The starting design is a 63-residue minibinder that lays two helices against a fibulin C-terminal Ig-like domain-containing protein from Clastoptera arizonana.

Target: MRGTYRCNSITCPSDYNRDKLHKNRCKRISMECREGDTECLRKPMSYSFHFITLVSNMTINGGALDLFTMRGPLWKSTTVNFNLELTSAQTPPTVDPATRNAFLLTTTAHNQCSIRLVQTLYGPQDIHLQLTMEFYYNGVYGGTTISKVSIFVSQYDF

Starting binder: MSDEEFERKMRQAFRKIMRVFIKIQETDDEEEEKEYEKEYEELFEEADRIYDEYQEEKRRRRQ

Computed backbone of the complex, before any changes:
């Protein structure tokens, strides 16, 4: 039936434009906020999108596979906090969906972290992770950045 | 300045810092990178001044 599939017609929220390279995505238009616009100051300072393709039943040598590394600004009085969420894992009923436990967030320096795969995954499945970085200056919250990581696990293992 | 105004000023400063930080990571021209690194340092030094001024005002009110 023709009505069961629609081309993706993403409408981006205010202050976001469609990413020209990844047309199903929104990128924040401006890092700066107008004077007095407190709602703008609550929004993420930046948004990034990342895609990873894995094969089903991939053997993980050394117990972990580095997937993605994020860095924040470094200054003498700054700290960053990272948080990793699994927002969805979608698969046919015959495949066990990934859980948060498949992914390890490792802080590799004061301002840097890596997402590592620590369990074997089977495809097909679409996994969506969100990495949040909170930036602090002398304990004062300065802002948030968001990285969306999309992982496709192919049903084929070679 | 009030606590609310301080927080607003610091968030504005950090947005400018992040924009420049991203430019540093994206440029492959050494001269542009050095110019952005100087701007990055200047923006953080401004944040330092805002913070120090606020702390001095808080110290005076603490009597």

All structures and binding outcomes here are computed, and none has been measured. On helix 1, binder F14 rests against target F135, Y137 and G142, while binder M18 and F21 meet target P73. On helix 2, binder F44 sits among target P73, W75, T78 and F135, and binder D48 hydrogen-bonds to target W75 and Y137. Every replacement is made in the baseline, meaning the best binder so far.

The first design carries E45D, at a helix 2 glutamate that only grazes target W75. On this prediction, binding would be about the same, and the baseline stays. The aspartate grazes W75 too, so shortening a marginal side chain while keeping its charge probably matters little.

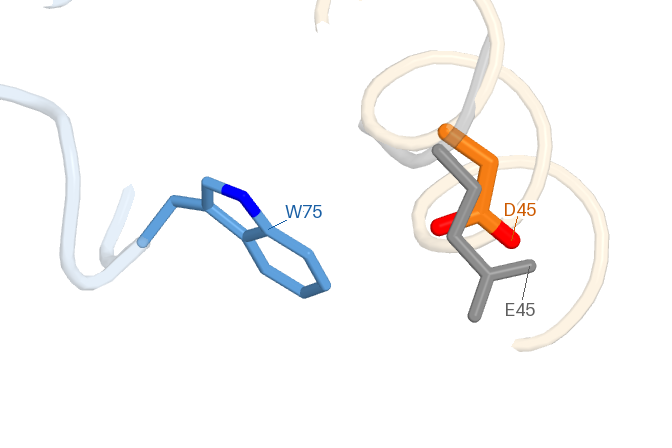
E45D beside target W75, with the old side chain in gray, the new one in orange and the target in blue. These views use one predicted model apiece and draw its polar contacts as dashes; a bond that most other predictions lack is treated as absent in the text.

M18F+F44G replaces the methionine against target M45 and P73, and the phenylalanine among target P73, W75, T78 and F135. This design shows a predicted loss of affinity. Binder F18 additionally reaches target F135 and T145, but G44 only skims target W75. Losing the ring at 44 may outweigh the added packing, though the replacements are not tested separately.

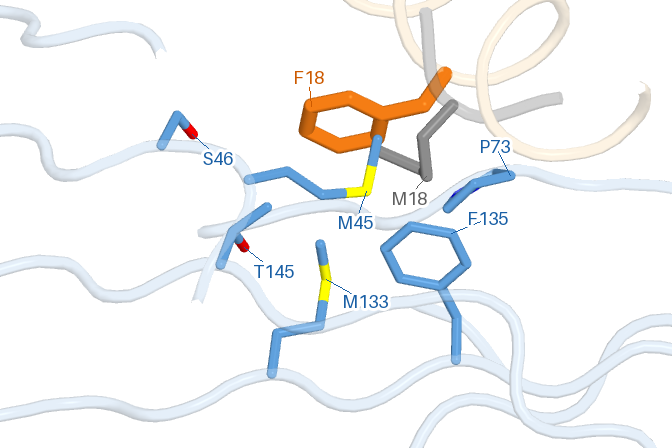
M18F among target M45, P73, F135 and T145.

F14D changes the helix 1 ring that lies on target F135, Y137 and G142. When introduced into this binder, it is predicted to impair binding severely. No reliable bound arrangement emerges. A likely cause is the cost of stripping water from a carboxylate in an aromatic patch.

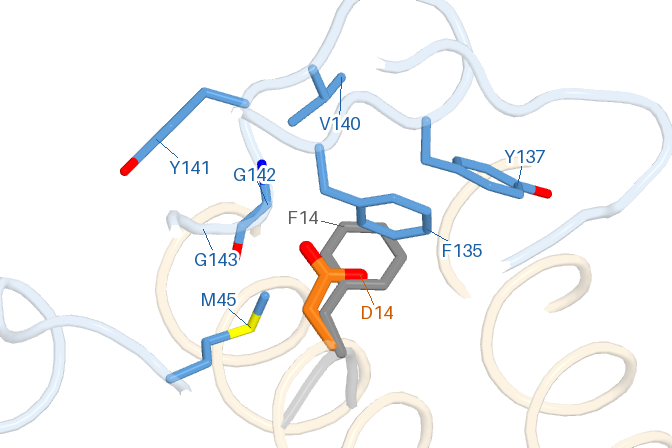
F14D laid onto the earlier pose, near target F135, Y137 and G142.

E41K reverses the charge of a helix 2 residue lying against target W75. Its predicted effect, relative to the baseline, is to improve binding, and it is carried forward. The lysine lies against the same ring, so the contacts alone do not explain the gain. A positive side chain may suit the electron-rich indole better than a negative one.

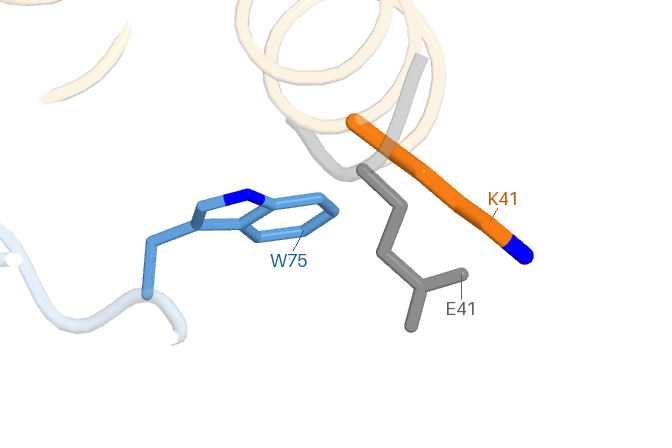
E41K beside target W75.

D48Y replaces the aspartate that hydrogen-bonds to target W75 and Y137. Under D48Y, computed affinity falls sharply. The binder can no longer be placed with confidence, plausibly because a bulky phenol cannot reproduce the bonds of a compact carboxylate.

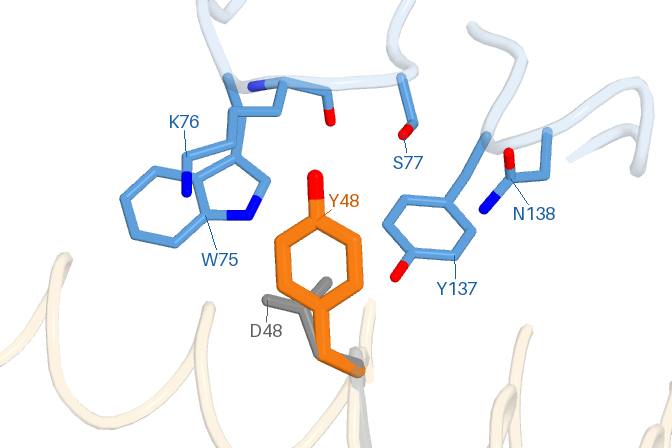
D48Y laid onto the earlier pose, near target W75, K76 and Y137.

F6M+D48H changes that same aspartate along with a helix 1 phenylalanine touching target V140. The result is expected to be a far poorer binder than the baseline. Its placement is again uncertain. D48Y makes position 48 the natural suspect, although F6M may contribute.

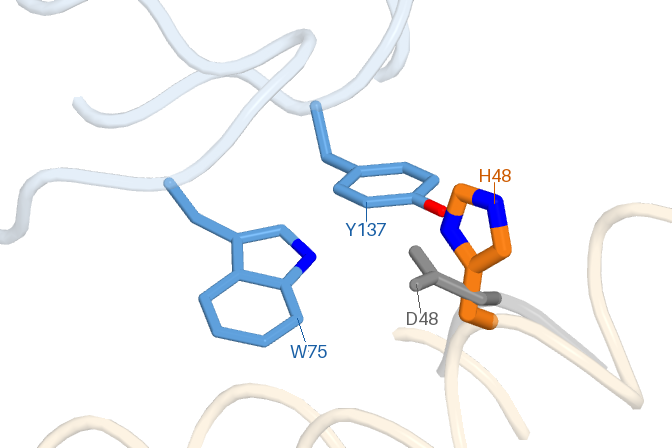
D48H laid onto the earlier pose, with target W75 and Y137.

I22V+E33Q alters a helix 1 isoleucine at the fringe of target K27, S30 and S46, and a helix 2 glutamate with no lasting target contact. On this prediction, the pair would weaken binding. Binder V22 brushes only target S46, and Q33 still has no steady partner. Shorter reach or the lost charge could be responsible, but such faint contacts settle little.

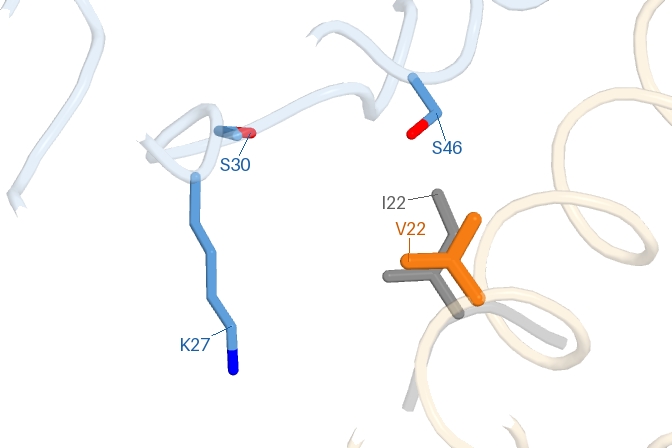
I22V near target K27, S30 and S46.

M18N+A47M replaces the methionine on target M45, P73 and T145, and a helix 2 alanine just within reach of target Y137. Predicted affinity is level with the baseline, and neither replacement is kept. The binder shifts: its N18 meets target M45 and F135 and hydrogen-bonds to the G142 backbone, while its M47 leans on target Y137. Binder F44 loses target F135, so gains and losses may cancel.

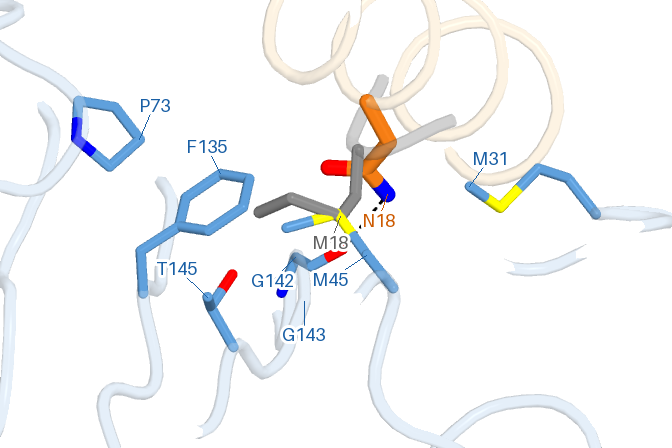
M18N among target M45, P73, F135 and G142.

Q25M changes a helix 1 glutamine that scarcely reaches target R71. In this binder, it improves modelled binding and joins E41K in the baseline. The methionine lies against R71, probably using the hydrocarbon stem of the arginine as a packing surface.

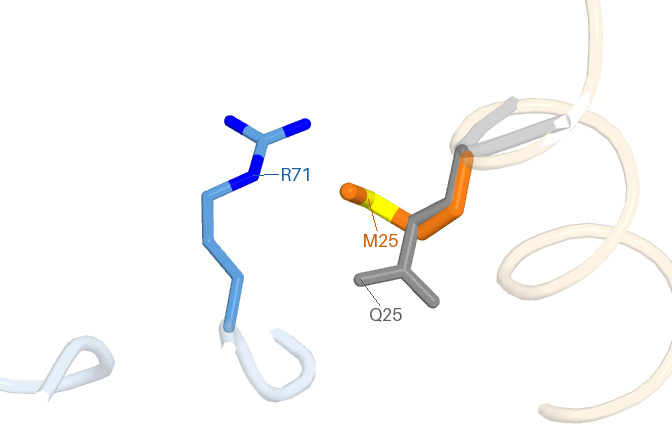
Q25M beside target R71, with the old binder laid onto the new pose.

Y51L replaces the helix 2 tyrosine resting on target Y137 and N138. What it does to predicted binding is reduce it greatly. Leucine touches the same residues, so the contacts do not account for the drop. The broad, flat ring or its hydroxyl may supply something a branched side chain cannot.

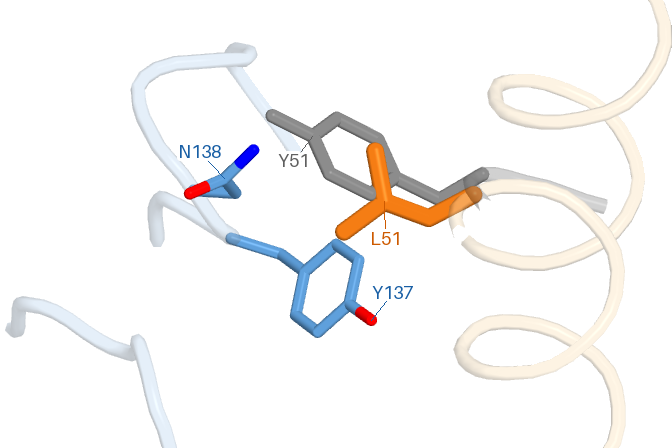
Y51L against target Y137 and N138.

E7M+F14L alters helix 1 at a glutamate without a steady partner and at the phenylalanine on target F135, Y137, V140, Y141 and G142. Under this pair, computed affinity goes up, and both enter the baseline. Binder M7 reaches target V140, and L14 keeps all the old partners except Y141. Binder M10, I17 and I22 gain target V140, F135 and M45 respectively, while I22 leaves target R25. The helix may be seating more closely, but neither replacement can be credited alone.

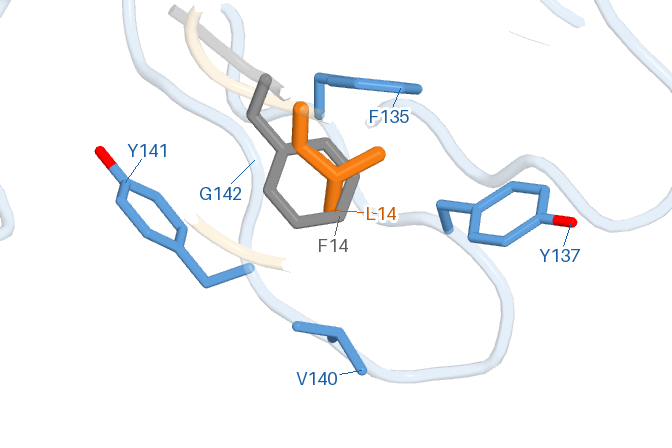
F14L among target F135, Y137, V140, Y141 and G142.

M25D puts an acid in place of the methionine against target R71. It is predicted to be on par with the baseline, which retains M25. The aspartate forms salt bridges with target R25 and R71, while binder I22 loses target M45. Charge pairing and nonpolar packing seem to be comparable ways of using this basic patch.

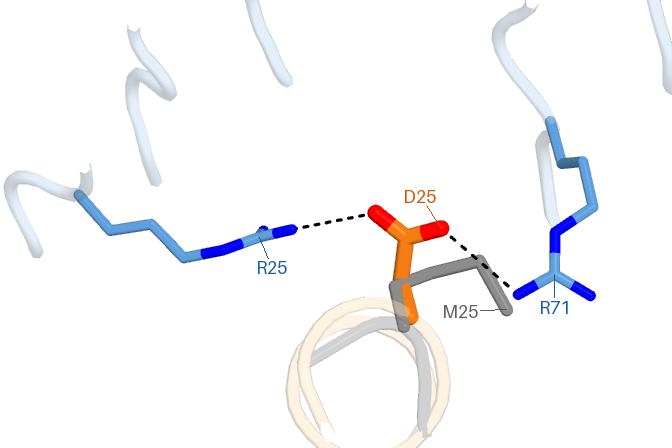
M25D with target R25 and R71.

M10W enlarges a helix 1 residue touching target Y137 and V140. On this prediction, binding would be weaker. Tryptophan keeps both partners, but binder L14 loses target F135, binder F44 loses target P73, and binder D48 loses its backbone hydrogen bond with target Y137. The rigid indole may prop the neighboring surfaces apart.

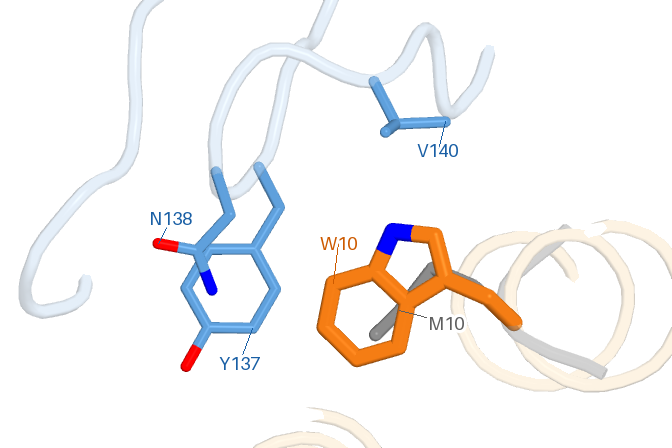
M10W near target Y137, N138 and V140.

E45Y returns to a glutamate that now rests on target W75. The design comes out at predicted parity and is not adopted. Tyrosine also rests on W75, and binder F44 loses target P73. Together with E45D, this suggests that position 45 is fairly indifferent to side-chain type.

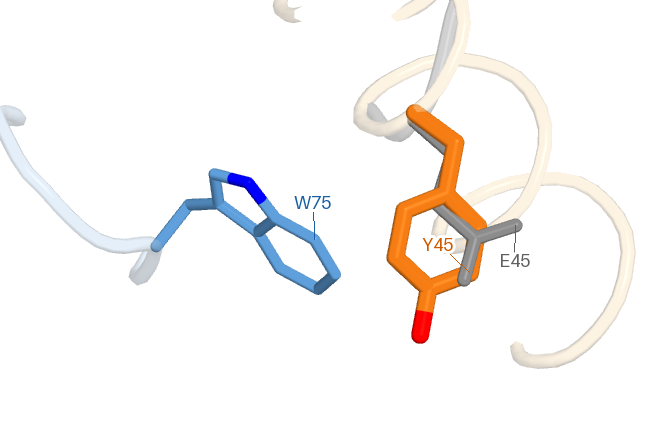
E45Y beside target W75.

F21I replaces the helix 1 ring covering target G72 and P73. When introduced, it impairs modelled binding. Isoleucine keeps only P73, and binder I22 and M25 lose target M45 and R71 respectively. New contacts elsewhere, including a hydrogen bond from binder E26 to target H22, apparently do not compensate. A flat ring probably covers this glycine-proline loop better than a branched chain.

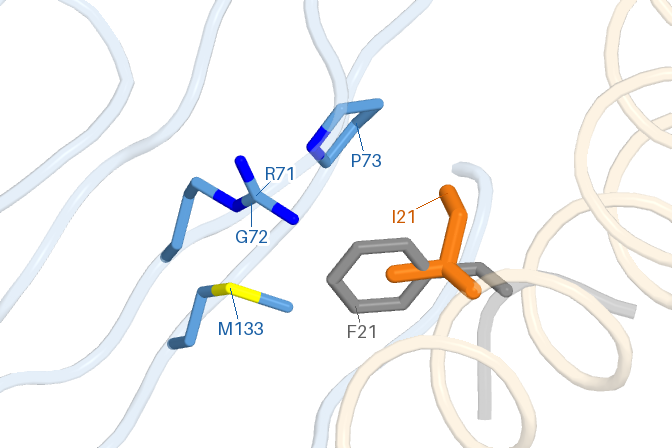
F21I by target R71, G72 and P73.

D48I replaces an aspartate that now forms a salt bridge with target K76 as well as hydrogen bonds with target W75 and Y137. Relative to the baseline, it cuts predicted binding sharply. Isoleucine only skims the two rings, binder F44 loses target P73 and Y137, and binder R15 loses target M31. As with tyrosine and histidine here, the likely problem is losing the short carboxylate and its polar network.

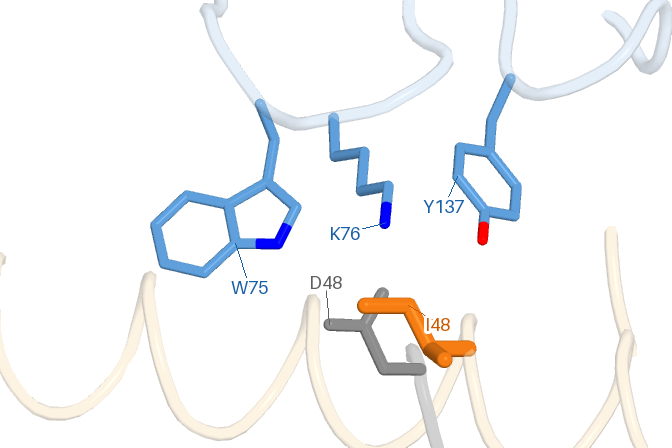
D48I with target W75, K76 and Y137.

M18F+A47Y changes the methionine nestled among target M45, P73, M133, F135 and G143, and the alanine now against target Y137. Under these replacements, expected affinity drops steeply. No dependable pose is found. Two added rings may overcrowd the interface, but the blame cannot be divided between them.

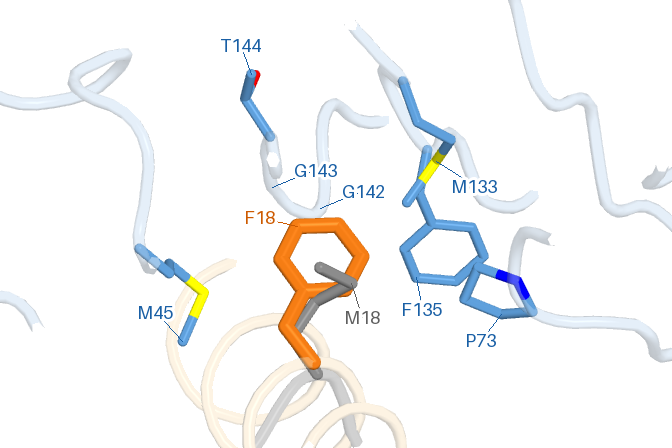
M18F laid onto the earlier pose, among target M45, P73, M133 and F135.

L14Y+F21L replaces the leucine on target F135, Y137, V140 and G142, and the ring over target G72 and P73. This is predicted to be a much poorer binder than the baseline. Its position on the target is unresolved. Tyrosine may force a hydroxyl into a nonpolar site, and leucine may cover the loop less well; either or both could matter.

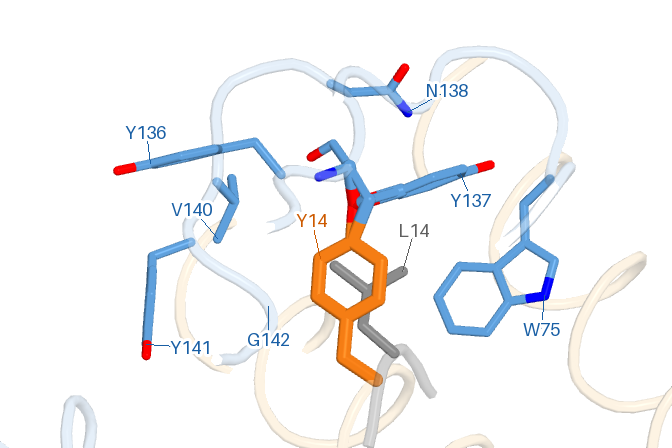
L14Y near target Y137, V140 and G142.

E26Y changes a helix 1 glutamate that touches target H22, forms salt bridges with target R25 and K27, and sits near the like-charged target D19. On this prediction, binding would be essentially no different, so E26 stays. Tyrosine keeps the packing on target H22 and R25 and the backbone hydrogen bond with H22, and adds a hydrogen bond to target S46. That bond and the relief of repulsion may offset the lost salt bridges.

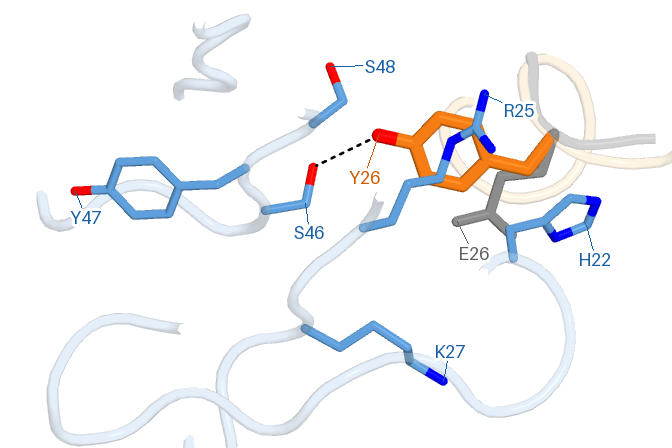
E26Y among target H22, R25, K27 and S46.

The best design overall is E7M+F14L+Q25M+E41K, which has a confidently modelled interface and is predicted to bind far better than the start.

Final binder: MSDEEFMRKMRQALRKIMRVFIKIMETDDEEEEKEYEKEYKELFEEADRIYDEYQEEKRRRRQ

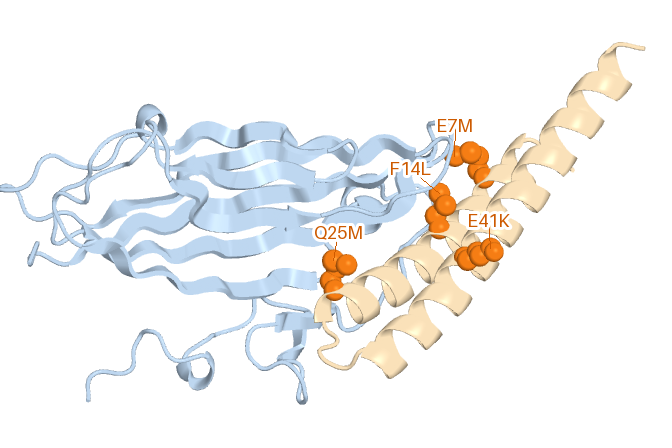
The final complex, with the target in pale blue, the binder in pale orange and the side chains that differ from the start as orange spheres.

The predictions favor a close-fitting nonpolar face beside a precise polar anchor. On binder helix 2, that means aspartate at 48 for target W75, K76 and Y137, tyrosine at 51 for target Y137 and N138, lysine over glutamate at 41, and probably phenylalanine at 44. On helix 1, they favor phenylalanine at 21 over the target G72-P73 loop, and medium-sized nonpolar residues, binder M7, M10 and L14, along target F135, Y137 and V140. Binder position 25 can engage target R71 through methionine or aspartate, and positions 26 and 45 tolerate the replacements tried. The predictions argue against replacing binder D48, putting an acid at 14, removing the rings at 21 or 51, or placing tryptophan at 10. Less certainly, since these come only in pairs, they also disfavor tyrosine at 14, new rings at 18 or 47, and smaller side chains at 22 or 44.